Self-Study: Reading a Protein Interface One Change at a Time

How does a small protein hold on to a surface that is oily in the middle and charged around the edges? Nonpolar side chains can cover the oily part, but they gain little from facing a bare charge. Charged side chains can pair with opposite charges, but they pay a price when buried against oil. The target here, a response regulator receiver protein from Pseudodesulfovibrio, poses exactly this problem.

The binder is a 71-residue miniprotein. Every structure and every binding outcome below is computed, not measured, so whether any of these designs really binds is unknown.

Target sequence: MKILLVDDEVELVSAMAERLQLRGYDADWTDSGDDALVMARTCSYDLAVLDIRMPKISGLELKRRLFELCPSMKFIFLSGQGSESDFKEGCAGGVCYLIKPIRIEDLVARIEEDATHGGDQ
Starting binder sequence: GRVLGARREAPNTAVLDGLDDEGERFTLRFLFRPRSSDPARAQAQLEAFARKHFDQLLAIYEDRRAFRRRQ

A model of the two together, with the target as the first chain:
Amino acid sequence: MKILLVDDEVELVSAMAERLQLRGYDADWTDSGDDALVMARTCSYDLAVLDIRMPKISGLELKRRLFELCPSMKFIFLSGQGSESDFKEGCAGGVCYLIKPIRIEDLVARIEEDATHGGDQ
Amino acid sequence: GRVLGARREAPNTAVLDGLDDEGERFTLRFLFRPRSSDPARAQAQLEAFARKHFDQLLAIYEDRRAFRRRQ
């Protein structure tokens, strides 16, 4: 399983990707939606972890574009506290959410749950 | 644990010196991209980041150390 993490806070997303890599996951990261779309052109990623609030493009819009490129891709959104409108916009298509601050154990649990229940569940 | 100091290394790297929860000193290099070209503001941003996210930075250090021990 290959994971792409997208978050404009480069310090946090790079750290999160490294912590997944040290745990044996195949994880890449980027701090921009434009780069994420370039990286995903080959549809090599099974899962995208997207920050909802990013400059230039929201995580919700980025998910829409990634899904058009790669219809089999799964999604986890990272939502900031107090962002209720962003949360409502991301509730379509069996998409999962985590609330910041993100504990690595919680992210790992969500990844493993999606990996074992990747069908209609 | 706590921050003892933080300094920038060009281009987008910083170094944290800290104390862990047992009071042992550690050093961590990590990616840090300042939001200002002004060196004083960039340093202030680094110091604020290191204090705000110290637990996450310590967790990275501990994960790296655990991985090296498994090698």

On the target, Val10, Leu12, Ala15, Met16 and Leu22 offer nonpolar surface, with Trp29 nearby. Around them sit acidic Glu9, Glu11, Glu18 and Asp31, and basic Arg19 and Arg23. The binder meets this site with a strand, a loop and a long helix. The starting design is the first reference; a variant replaces it only when its predicted binding is better.

Problem: Binder Phe32, in the loop, packs against target Glu11. Binder Phe49, on the helix, packs against Glu11 and Leu12. Suppose someone swapped in Phe32→Lys + Phe49→His. Would that be an upgrade for binding?

Solution: No, a large downgrade is predicted, and the reference stays. The model finds no arrangement it can trust, so there are no new contacts to read. Both changes give up nonpolar aromatic surface for more polar groups, which may be the cost, but the pair can't be separated.

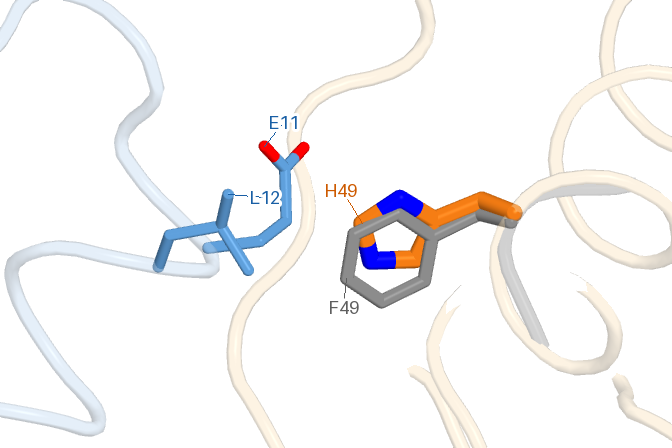
Phe49→His laid onto the reference's pose, with the old side chain gray, the new one orange, and target residues Glu11 and Leu12 blue. Only one of the repeated predictions is pictured each time, with dashes for its possible hydrogen bonds; the text counts only contacts that most of the models share.

Problem: Loop residue Arg33 on the binder packs on target Val10, forms a salt bridge with Asp31, and hydrogen-bonds to Glu11 through its own backbone. Phe49 is as described before. Is Arg33→Phe + Phe49→Asn likely to strengthen binding?

Solution: No, it probably weakens it, and by a wide margin in the prediction. The reference is unchanged. Once more the modelled complex doesn't settle, so contacts can't be compared. Asn is smaller and more polar than Phe, which likely suits Leu12 poorly, though the change at 33 may contribute too.

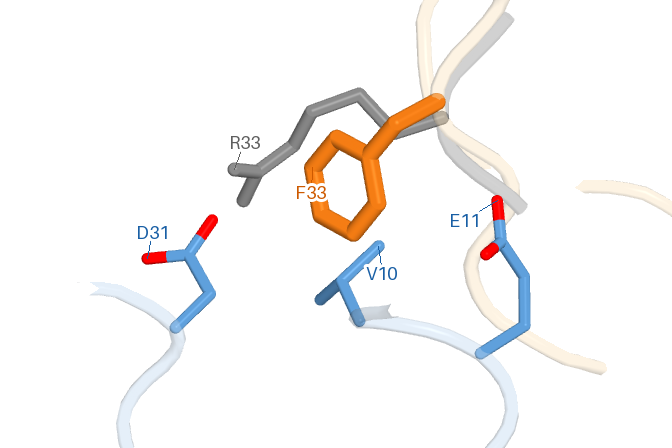
Arg33→Phe laid onto the reference's pose, with target residues Val10, Glu11 and Asp31.

Problem: Arg33 keeps its three interactions in the reference. Its loop neighbor Arg35 only grazes target Asp8 and Glu9. I'd welcome your opinion on whether Arg33→Ser + Arg35→Trp pushes the affinity of the binder up or down.

Solution: Down, and far down, according to the prediction; the reference stays. No dependable placement emerges for either new side chain. Together the changes remove two positive charges beside an acidic stretch of the target, a plausible cost, but the test doesn't say which one matters.

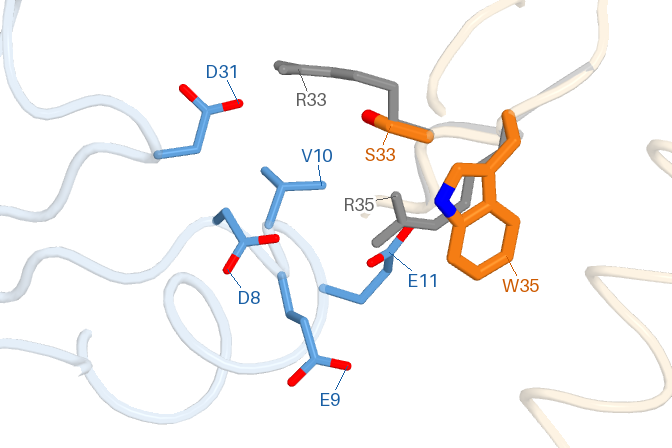
Arg33→Ser and Arg35→Trp laid onto the reference's pose, with target residues Asp8, Glu9, Val10, Glu11 and Asp31.

Problem: Phe32 packs on Glu11. Arg64, on the binder's helix, packs on target Glu18 and forms a salt bridge with it. Say what Phe32→Leu + Arg64→Phe does to the interaction with the target.

Solution: It is predicted to loosen the interaction greatly, so the reference holds its place. Leu32 still packs on Glu11, but Phe64 merely brushes Arg19. The whole pose shifts: binder Gln56 picks up Leu12, Pro101 and Ile102, while Leu31 loses Trp29 and Phe67 loses Leu22. An uncharged Phe can't replace the salt bridge to Glu18, which probably contributes.

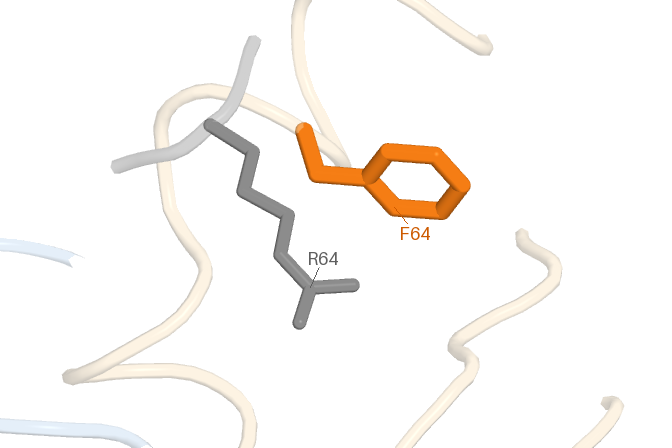
Arg64→Phe, with the old binder laid onto the new pose; no target residue is close enough to be drawn.

Problem: Pro11, in a binder loop, has no steady contact with the target. Ala59, on the helix, lightly touches target Arg19. Does Pro11→Ala + Ala59→Gly cost us anything in binding to the target?

Solution: No, it gains binding in the prediction, and both changes are carried into a new reference. Yet the local contacts look the same: Ala11 touches nothing steadily, and Gly59 still only skims Arg19. The contacts don't explain the gain, nor do they show which change brings it.

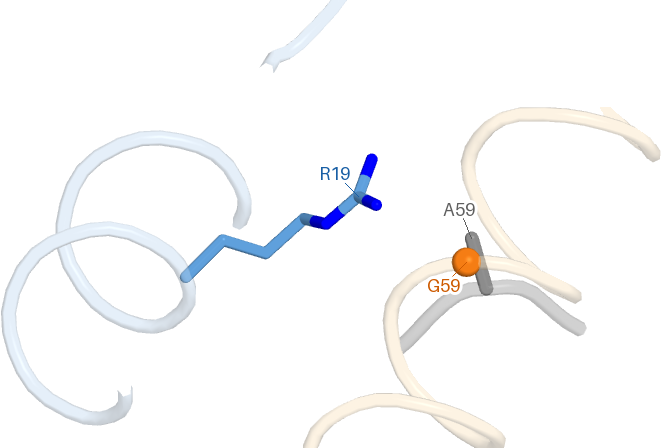
Ala59→Gly, with target residue Arg19.

Problem: One turn of thought about Ile60, on the binder's helix: it packs on target Ala15 and on Arg19. Suppose someone swapped in Ile60→Thr, alone. Would that be an upgrade for binding?

Solution: Yes, a predicted upgrade, and Thr60 joins the reference. The new side chain packs on Arg19 but no longer on Ala15, so the contact list actually shortens. Thr is smaller and more polar than Ile, which may suit a spot beside a charged Arg. Because this change is made by itself, the gain belongs to it.

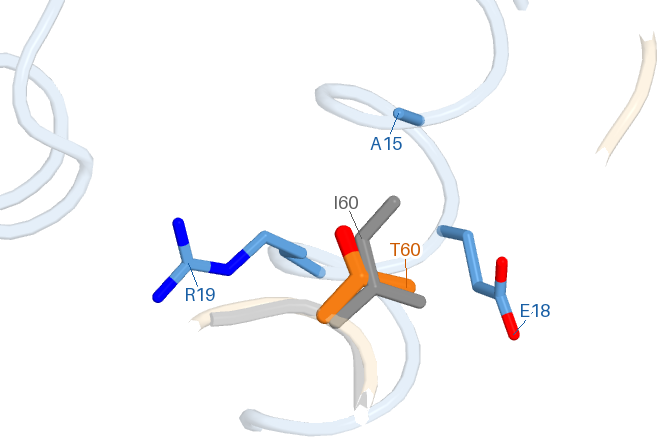
Ile60→Thr, with target residues Ala15, Glu18 and Arg19.

Problem: Glu47, on the helix, has no steady target contact. Gln56, further along, uses its side chain to hydrogen-bond to the backbone of target Ile102. Is Glu47→Arg + Gln56→Met likely to strengthen binding?

Solution: Yes, likely, says the prediction, and both changes enter the reference. Arg47 still touches nothing steadily. Met56 gives up the hydrogen bond but packs on Leu12, Met16 and Arg19, while Phe49 gains Glu9 and His53 hydrogen-bonds to Glu9. A long nonpolar side chain fits the oily patch, so Met56 is the likelier contributor, though the two aren't tested apart.

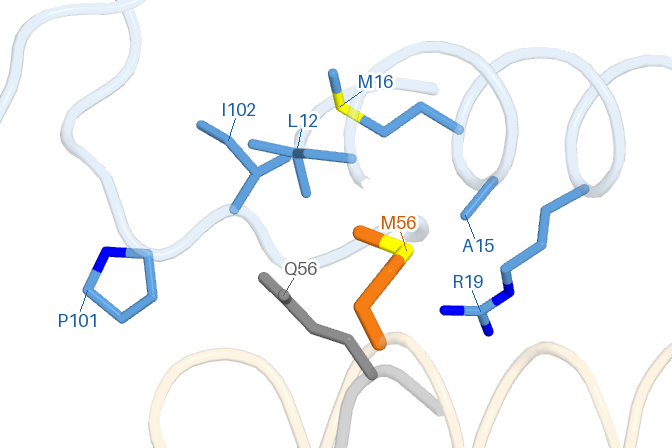
Gln56→Met, with target residues Leu12, Ala15, Met16, Arg19, Pro101 and Ile102.

Problem: In the current reference, Phe49 packs on Glu9, Glu11 and Leu12, and Gly59 hydrogen-bonds to Arg19 through its backbone. I'd welcome your opinion on whether Phe49→Asp + Gly59→Glu pushes the affinity of the binder up or down.

Solution: Down, by a large predicted margin; the reference stays. The model can't place this complex with confidence. Asp49 would put a negative charge near two target Glu residues, a likely source of repulsion, but the effect of Glu59 is mixed in.

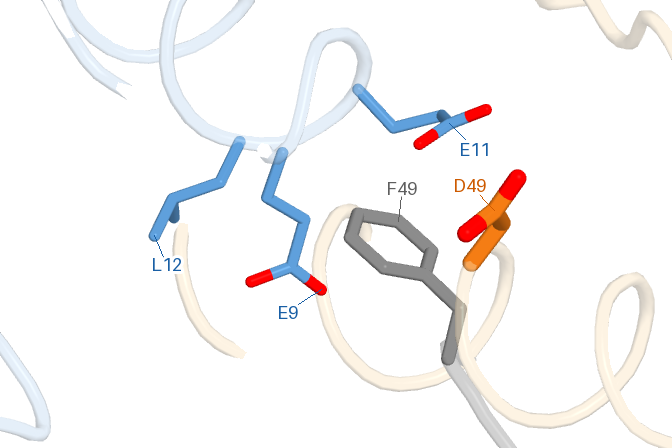
Phe49→Asp laid onto the reference's pose, with target residues Glu9, Glu11 and Leu12.

Problem: Gln45, on the helix, lightly touches Glu11. Arg64 forms a salt bridge with Glu18 and now packs on Leu22 as well. Say what Gln45→Met + Arg64→Lys does to the interaction with the target.

Solution: It is expected to loosen the interaction, so neither change is kept. Met45 loses its faint touch, yet Lys64 keeps both the salt bridge and the packing. The listed contacts leave most of this drop unexplained.

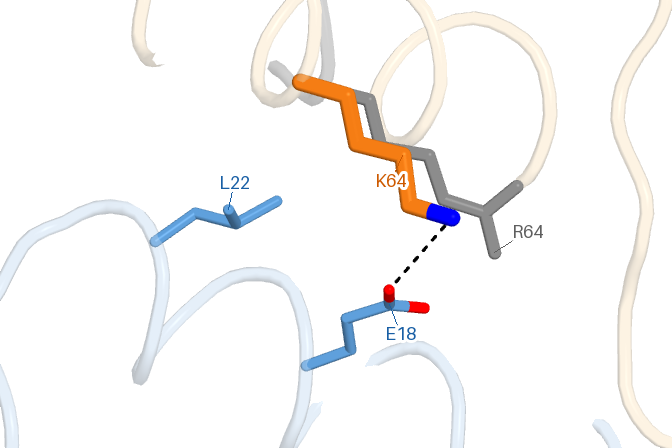
Arg64→Lys, with target residues Glu18 and Leu22.

Problem: Phe32 packs on Glu11, and Arg35 now makes a salt bridge with that same Glu11. Does Phe32→Arg + Arg35→Asn cost us anything in binding to the target?

Solution: Yes, much of the predicted binding is lost, and the reference stands. Arg32 packs on Glu11 and takes over its salt bridge, while Asn35 touches nothing steadily. Phe49 and His53 both lose Glu9. The likely lesson is that moving a positive charge from 35 to 32 adds no new pairing with Glu11 and sacrifices an aromatic ring.

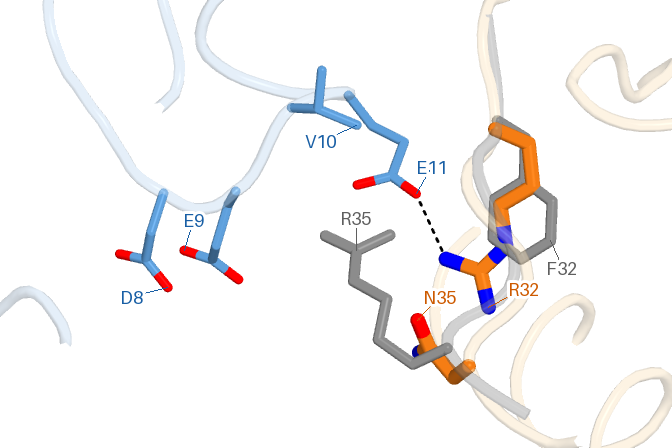
Phe32→Arg and Arg35→Asn, with target residues Asp8, Glu9, Val10 and Glu11.

Problem: Phe32 is again the residue on Glu11. His53, on the helix, hydrogen-bonds to Glu9 and packs on Leu12. Suppose someone swapped in Phe32→Arg + His53→Leu. Would that be an upgrade for binding?

Solution: No, a severe downgrade is predicted, and the reference remains. Arg32 forms a salt bridge with Glu9, and Leu53 packs on Glu11 and Leu12. But Leu31 loses Trp29, Arg33 loses Val10 and its backbone bond to Glu11, and binder Lys52 comes close to target Lys100. New charge pairs probably don't repay those losses.

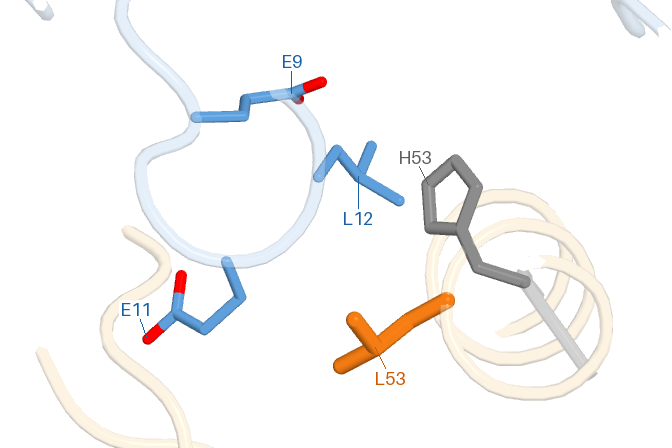
His53→Leu, with target residues Glu9, Glu11 and Leu12.

Problem: Arg33 packs on Val10, forms a salt bridge with Asp31, and hydrogen-bonds to Glu11 through its backbone. Is Arg33→Ile, made alone, likely to strengthen binding?

Solution: No, it is probably neutral, by prediction, and Arg33 stays in the reference. Ile33 keeps Val10 and the backbone bond; only the salt bridge disappears. Packing by a nonpolar side chain may offset the lost charge pair. So losing this charge doesn't by itself explain the earlier failures that involved position 33.

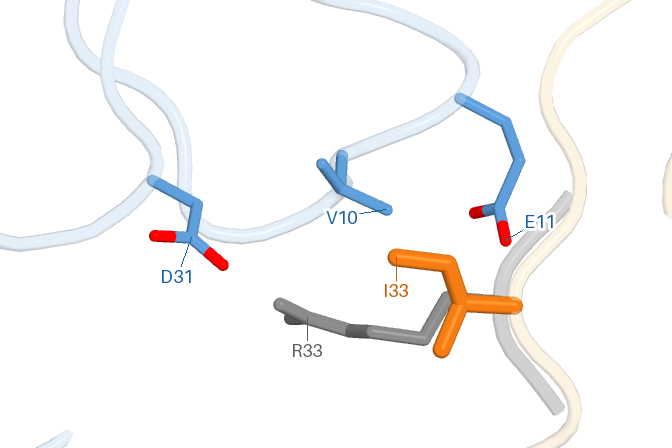
Arg33→Ile, with target residues Val10, Glu11 and Asp31.

Problem: Arg35 holds its salt bridge with Glu11, and Phe67, near the end of the helix, packs on Leu22. I'd welcome your opinion on whether Arg35→Gln + Phe67→Met pushes the affinity of the binder up or down.

Solution: Down, the prediction says, and the reference is kept. Gln35 makes no steady contact. Met67 still packs on Leu22, but nearby Arg70 loses its hydrogen bond to the Leu22 backbone. Neutral Gln can't form a salt bridge with Glu11, a probable part of the cost.

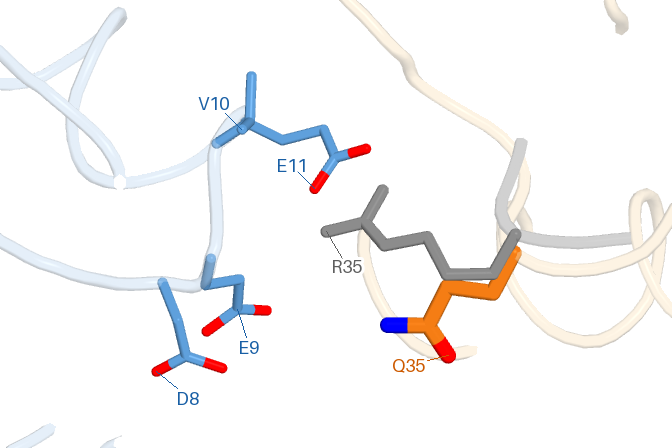
Arg35→Gln, with target residues Asp8, Glu9, Val10 and Glu11.

Problem: Phe49 covers Glu9, Glu11 and Leu12, while His53 hydrogen-bonds to Glu9 and packs on Leu12. Say what Phe49→His + His53→Val does to the interaction with the target.

Solution: It is predicted to loosen the interaction badly; the reference is untouched. His49 hydrogen-bonds to Glu11 and packs on it, but loses Glu9 and Leu12. Val53 keeps Leu12 without the hydrogen bond to Glu9. Arg35 also loses its salt bridge. A more polar ring at 49 likely covers the oily surface less well, though Val53 shares the test.

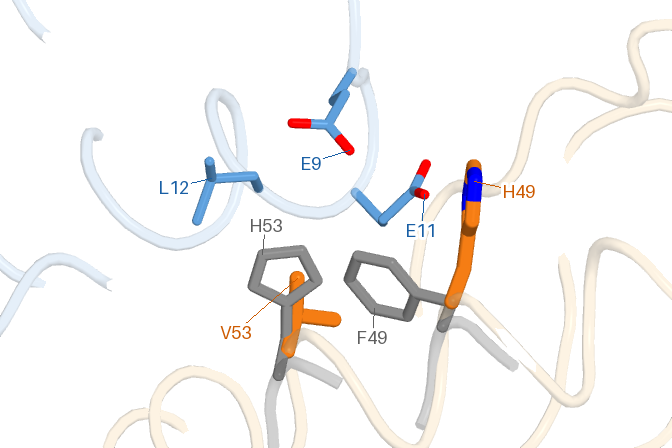
Phe49→His and His53→Val, with target residues Glu9, Glu11 and Leu12.

Problem: His53 plays its double role at Glu9 and Leu12, and Met56 packs on Leu12, Met16 and Arg19. Does His53→Asn + Met56→Gln cost us anything in binding to the target?

Solution: Yes, some binding is lost in the prediction, and neither change is adopted. Asn53 hardly reaches Leu12, and Gln56 makes only light touches on Leu12, Arg19, Pro101 and Ile102. Two polar side chains probably cover the nonpolar patch less well than the pair they replace.

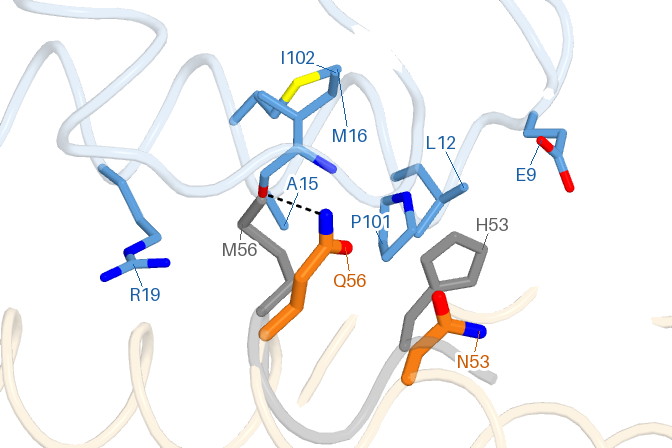
Met56→Gln and His53→Asn, with target residues Glu9, Leu12, Ala15, Met16, Arg19, Pro101 and Ile102.

Problem: Ser37 sits in a binder loop and makes no steady contact with the target. Suppose someone swapped in Ser37→Ala. Would that be an upgrade for binding?

Solution: No, more of a wash in the prediction, so the reference keeps Ser37. Ala37 makes no steady contact either. A small change away from the interface plausibly has little to alter.

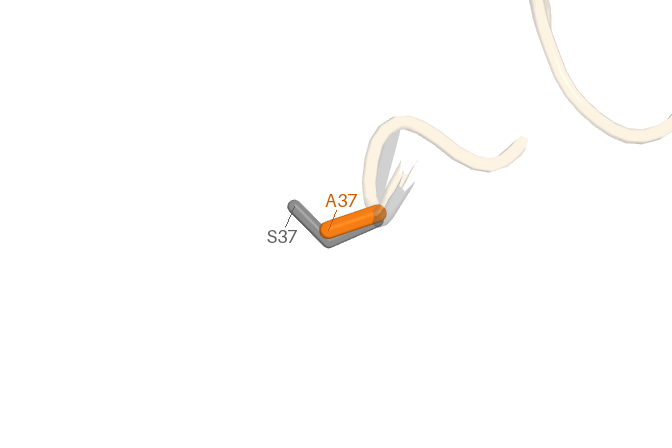
Ser37→Ala; no target residue is close enough to be drawn.

Problem: Return to Arg33, with its packing on Val10, its salt bridge to Asp31 and its backbone bond to Glu11. Is Arg33→His likely to strengthen binding?

Solution: No, it is probably neutral on the computed ranking, and the reference stands. His33 keeps Val10 and the backbone bond but not the salt bridge, and His53 now packs on Glu9. The kept contacts may be enough to hold binding level.

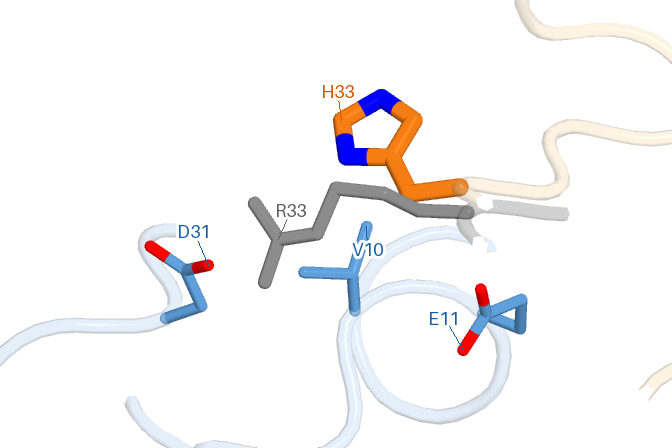
Arg33→His, with target residues Val10, Glu11 and Asp31.

The best design overall is therefore the reference carrying Pro11→Ala, Glu47→Arg, Gln56→Met, Ala59→Gly and Ile60→Thr. Its binding is predicted to be far better than the starting design's.

Final binder sequence: GRVLGARREAANTAVLDGLDDEGERFTLRFLFRPRSSDPARAQAQLRAFARKHFDMLLGTYEDRRAFRRRQ

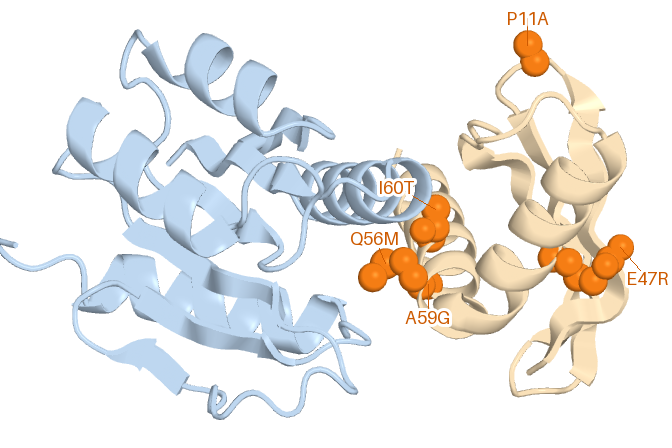
The whole final complex, target pale blue and binder pale orange, with the side chains that differ from the start as orange spheres.

What does this target want from a binder? The predictions favor Phe at 49, over Glu9, Glu11 and Leu12; His, Asn and Asp all fare much worse there, though always alongside another change. Phe at 32 is also favored: Lys, Leu and Arg each appear only in much weaker pairs. At 56, a long nonpolar Met looks better than Gln, again on paired evidence. Thr at 60 has the clearest support, since it is tested alone.

Around the edges, the predictions favor positive charge at 35 for Glu11 and Arg at 64 for Glu18. Lys64 keeps the salt bridge, yet its variant still ranks lower. His53, which serves both Glu9 and Leu12, is worth keeping, as is Phe67 on Leu22, though neither is tested alone. Position 33 is tolerant: Arg, Ile and His come out about level when the backbone bond to Glu11 and the packing on Val10 survive.

What should be avoided? Above all, negative charge facing Glu9 and Glu11, and polar replacements over Leu12. Be wary, too, of counting contacts: a new salt bridge can come with larger losses, and Gly59 arrives in a better variant for reasons the contacts don't show.